Side-chain substitutions in a minibinder against a bacterial peroxidase

The target was a bacterial peroxidase, with the sequence: MLKDAASAPLAAPELALIRYSQDLTRDPAGSSGTRVEALRASGFDDAAILAATEITAYFNFVNRIAHGLGVELEGDPS

The starting binder had the sequence: SPPGKMNAVTVILIFVGLVVETLGLDPKVAEYARRVIKENEGADPVELAKVVYEIIRKDFIDNGREKDAKTLDAQYKVIKIFVKIFQ

All structures and outcomes described here were computed, and none was measured in a laboratory.

The first design carried A49L, in the binder's third helix, and was predicted to bind about as well as the starting sequence. Neither alanine nor leucine made a lasting contact with the target, so the added hydrophobic bulk apparently had nothing to bury itself against. The starting sequence remained the working design.

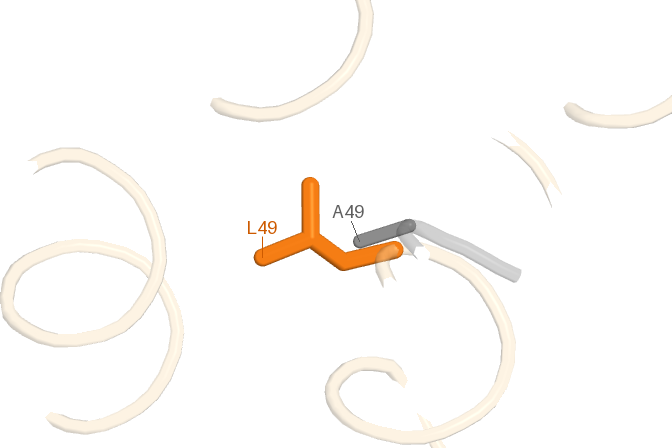
A49L, with no target residue near enough to draw; in the close-ups, the old side chain is gray, the new one orange and target residues blue. Dashes in these pictures mark polar contacts in a single prediction; a bond that most other predictions lack is treated as absent in the text.

E21K, in the first helix, was disfavored by the calculation. The glutamate had lain against the target's Q22, T25 and R26, forming a salt bridge with the arginine. With lysine there, the binder settled into a different pose in which position 21 met the target's Y58. Reversing the charge probably turned an attraction to R26 into a repulsion, and the glutamate was retained.

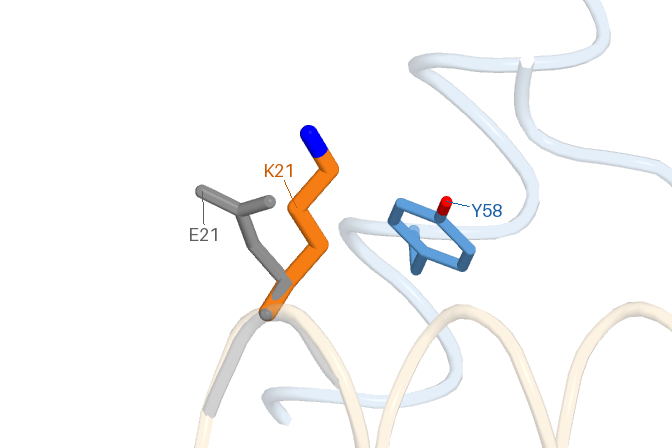
E21K and the target's Y58, with the old binder laid onto the new pose.

A design with I14R, in the same helix, was predicted to bind far worse. Isoleucine had rested on the target's L17, a pairing of two nonpolar side chains. Arginine only grazed the target's Y58, and the pose again changed. A long, charged side chain is costly to bury, which likely explains why it could not substitute for isoleucine.

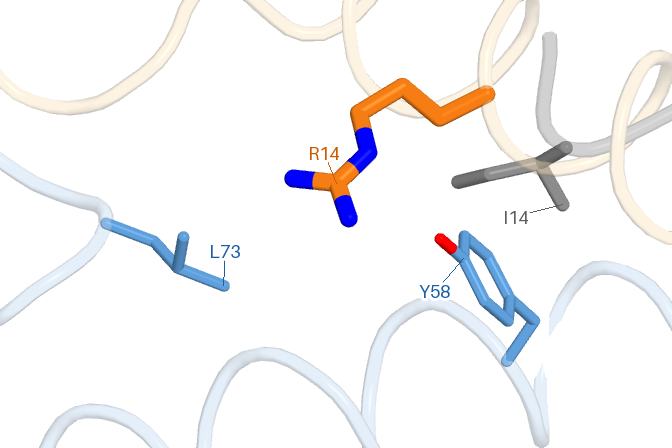
I14R and the target's Y58 and L73, with the old binder laid onto the new pose.

The calculation favored G4I, in the loop near the binder's N terminus. Glycine had offered only a backbone hydrogen bond to the target's D45. Isoleucine preserved that bond, added another to the backbone of G43, and packed against P13, G43 and F44 of the target, while the binder's P3 came to rest on D45. The new side chain seems to have covered an unused nonpolar patch and steadied the pairing of the two loops. This became the working design.

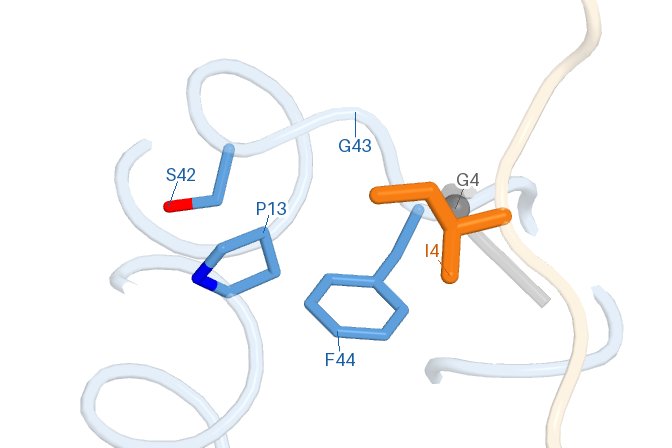
G4I beside the target's P13, S42, G43 and F44.

With L18W in the first helix, the binder was predicted to bind worse than the working design. Leucine had fitted against the target's S21, T56 and F59. Tryptophan still touched F59, reached N63 and formed a hydrogen bond to N60, but it gave up S21 and T56. The binder's I14 gained contacts, whereas its Q75 lost a hydrogen bond to the target's N63. The large ring probably disturbed the surrounding fit, and it was not adopted.

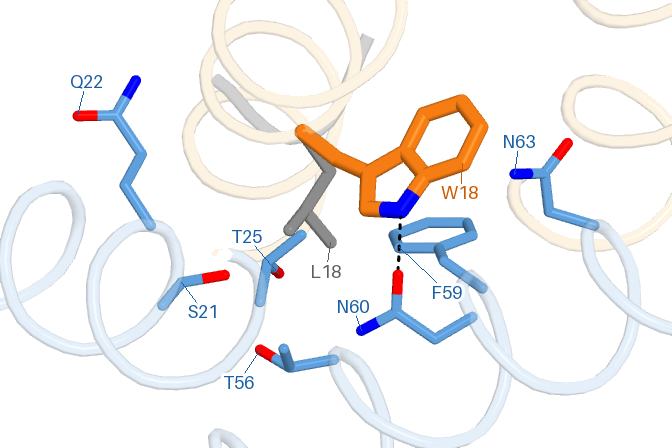
L18W among target residues including S21, T56, F59, N60 and N63.

R34Y, in the second helix, was predicted to bind better. Arginine had touched the target's L10, and tyrosine lay against both L10 and I18. An aromatic ring presents a broad nonpolar face, which plausibly suited these aliphatic residues better than a flexible, charged chain did. R34Y joined G4I in the working design.

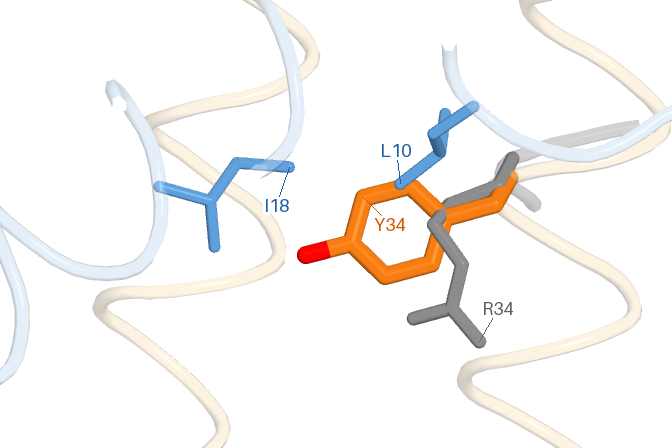
R34Y with the target's L10 and I18.

V11T, in the first helix, left the prediction essentially unchanged. Valine had only brushed the target's I55, and threonine, which has a similar shape with a hydroxyl in place of one methyl group, packed against it. Elsewhere, the binder's M6 and F86 lost contact with the target's A52 and A51, respectively. The position evidently tolerated a little polarity, but valine stayed.

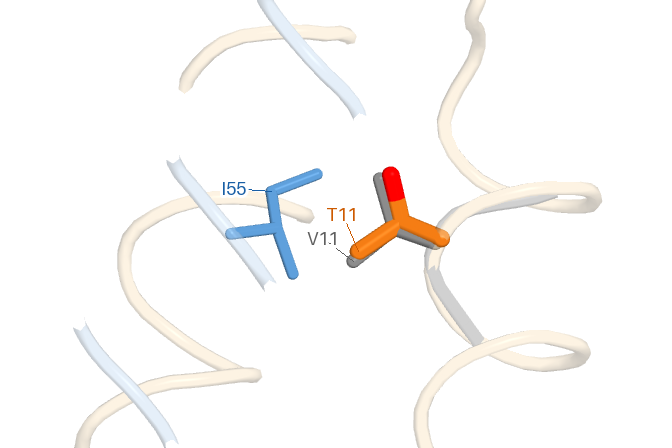
V11T next to the target's I55.

The next design carried L18V and was disfavored by the calculation. Of leucine's partners on the target, the shorter valine reached F59 but neither S21 nor T56. Other contacts shifted, with the binder's I14 picking up S21 and its T22 leaving F59. Valine probably underfilled the site, and it is also less suited to a helix than leucine. The working design kept L18.

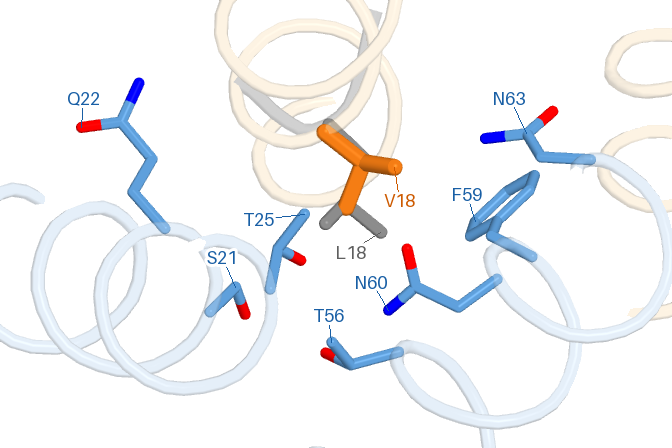
L18V among target residues including S21, T56 and F59.

The calculation neither favored nor disfavored R35E, in the second helix, and it was set aside. Neither arginine nor glutamate held a steady contact with the target. In contrast to position 21, there was no salt bridge to break, which may be why this charge reversal mattered so little.

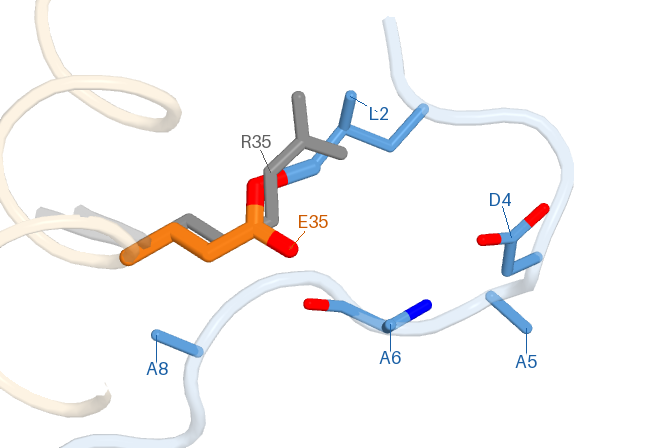
R35E with the target's L2, D4, A5, A6 and A8.

E39L, farther along that helix, was likewise predicted to bind about as well as the working design. The position had no persistent target partner before or after, so exchanging a charge for a hydrophobic group seems to have offered the interface nothing. The glutamate remained.

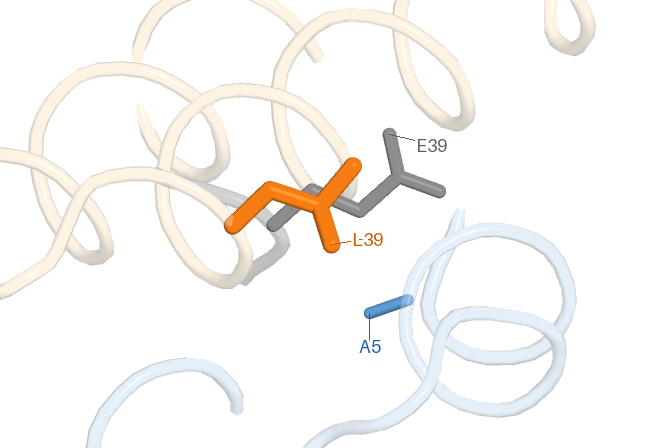
E39L and the target's A5.

A design carrying A74P, in the fourth helix, was favored by the calculation. Alanine had scarcely reached the target's V62, whereas the proline ring packed against it, and the binder's V19 also gained a contact with the target's F59. Proline lacks a backbone amide hydrogen and usually strains a helix, so the closer nonpolar fit may have outweighed that cost here. A74P was carried into the working design.

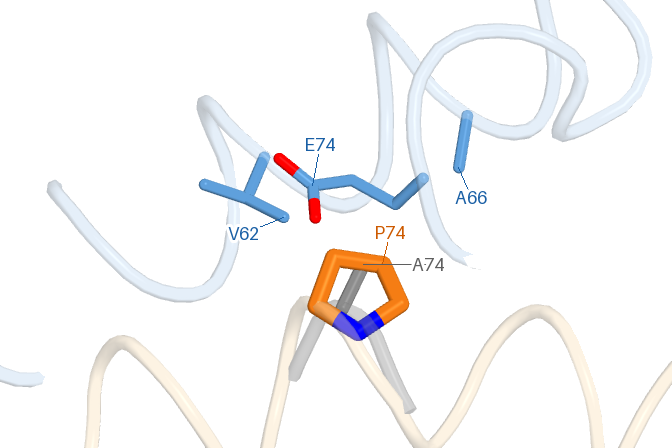
A74P with the target's V62, A66 and E74.

L18R was predicted to bind worse and was not kept. Arginine maintained contact with the target's T56 and F59 and formed hydrogen bonds to T25 and N60, but it lost S21. The backbone hydrogen bond between the binder's I4 and the target's D45 also disappeared. Tryptophan, valine and arginine had all been disfavored here, and all had lost S21, suggesting that leucine's particular shape mattered more than additional hydrogen bonds.

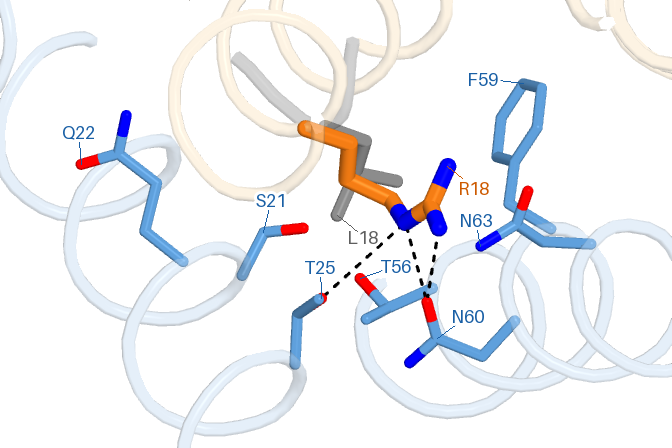
L18R among target residues including S21, T25, T56, F59 and N60.

Y34F made no appreciable difference to predicted binding. Phenylalanine covered the target's L10 and I18 just as tyrosine had. Because the two differ only by a hydroxyl group, the comparison suggested that the ring was responsible for the earlier gain at this position. The working design retained tyrosine.

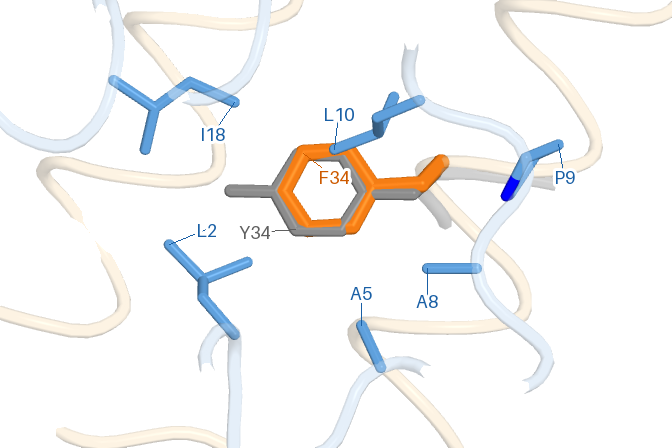
Y34F with target residues including P9, L10 and I18.

With R35L, the binder was predicted to bind much as before. Arginine had no steady partner, and leucine made only a glancing contact with the target's P9. Positive, negative and nonpolar side chains had thus performed alike, as expected for a position outside the main interface, and arginine was left in place.

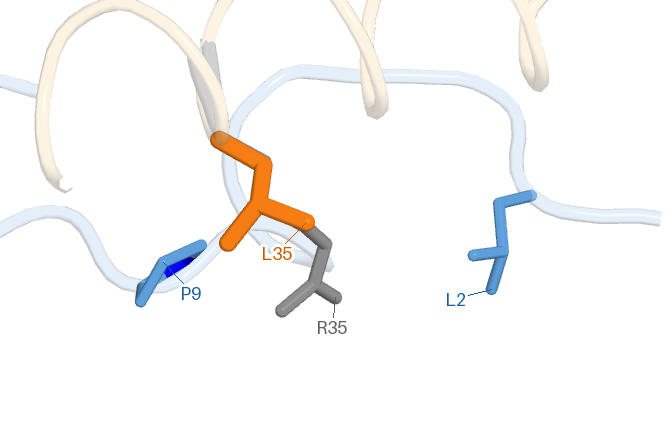
R35L with the target's L2 and P9.

K70V, in the fourth helix, was also neutral in the calculation. Both lysine and valine packed against the target's V71. The hydrocarbon portion of lysine probably supplied this contact already, leaving little for valine to add. The substitution was not carried forward.

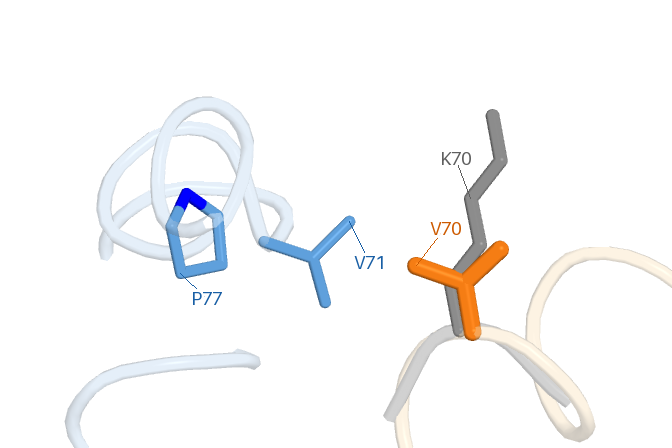
K70V with the target's V71 and P77.

A design with I4L was predicted to bind on a par with the working design, which kept its isoleucine. Leucine made the same contacts with the target's P13, G43 and F44 and the same backbone hydrogen bonds to G43 and D45. The site appeared to accept either branching pattern in a nonpolar side chain of this size. The binder's V19 lost its contact with the target's F59, as it had with R35L, hinting that this contact contributed little to the gain from A74P.

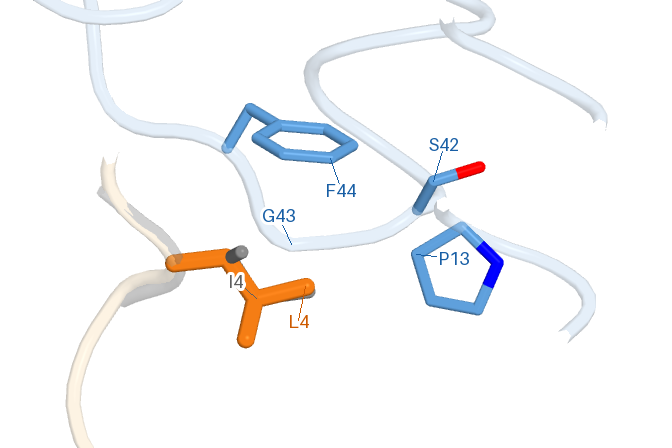
I4L beside the target's P13, S42, G43 and F44.

The best design combined G4I, R34Y and A74P. It had a confidently modelled interface and was predicted to bind far better than the starting binder. Its sequence was: SPPIKMNAVTVILIFVGLVVETLGLDPKVAEYAYRVIKENEGADPVELAKVVYEIIRKDFIDNGREKDAKTLDPQYKVIKIFVKIFQ

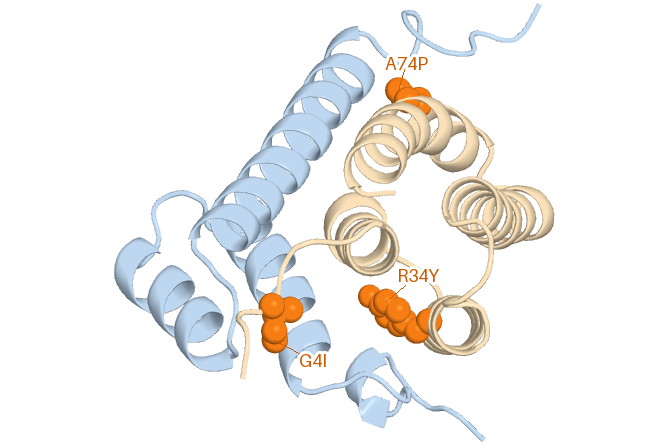
The final complex, with the target in pale blue, the binder in pale orange and the side chains that differ from the start as orange spheres.

Taken together, the predictions favored a binder with a closely fitted nonpolar core and a well-placed salt bridge beside it. They preferred isoleucine to arginine at binder position 14, against the target's L17, A52 and I55. Position 18 did best with leucine, against S21, T56 and F59, and position 21 with glutamate, opposite R26. The binder's M6, F15, V78, I79 and F82 extended the modelled nonpolar surface, while its K5 and K38 formed salt bridges with the target's D45 and E14, although none of these residues was varied.

The predicted gains came from improving the packing around that core. The calculation favored isoleucine or leucine at binder position 4 against the target's P13, G43 and F44, an aromatic ring at position 34 against L10 and I18, and proline at position 74 against V62. It was indifferent to the substitutions tried at binder positions 11, 35, 39, 49 and 70. By these predictions, the changes to avoid were arginine at position 14, a positive charge facing the target's R26, and a bulkier, shorter or charged replacement for the binder's L18.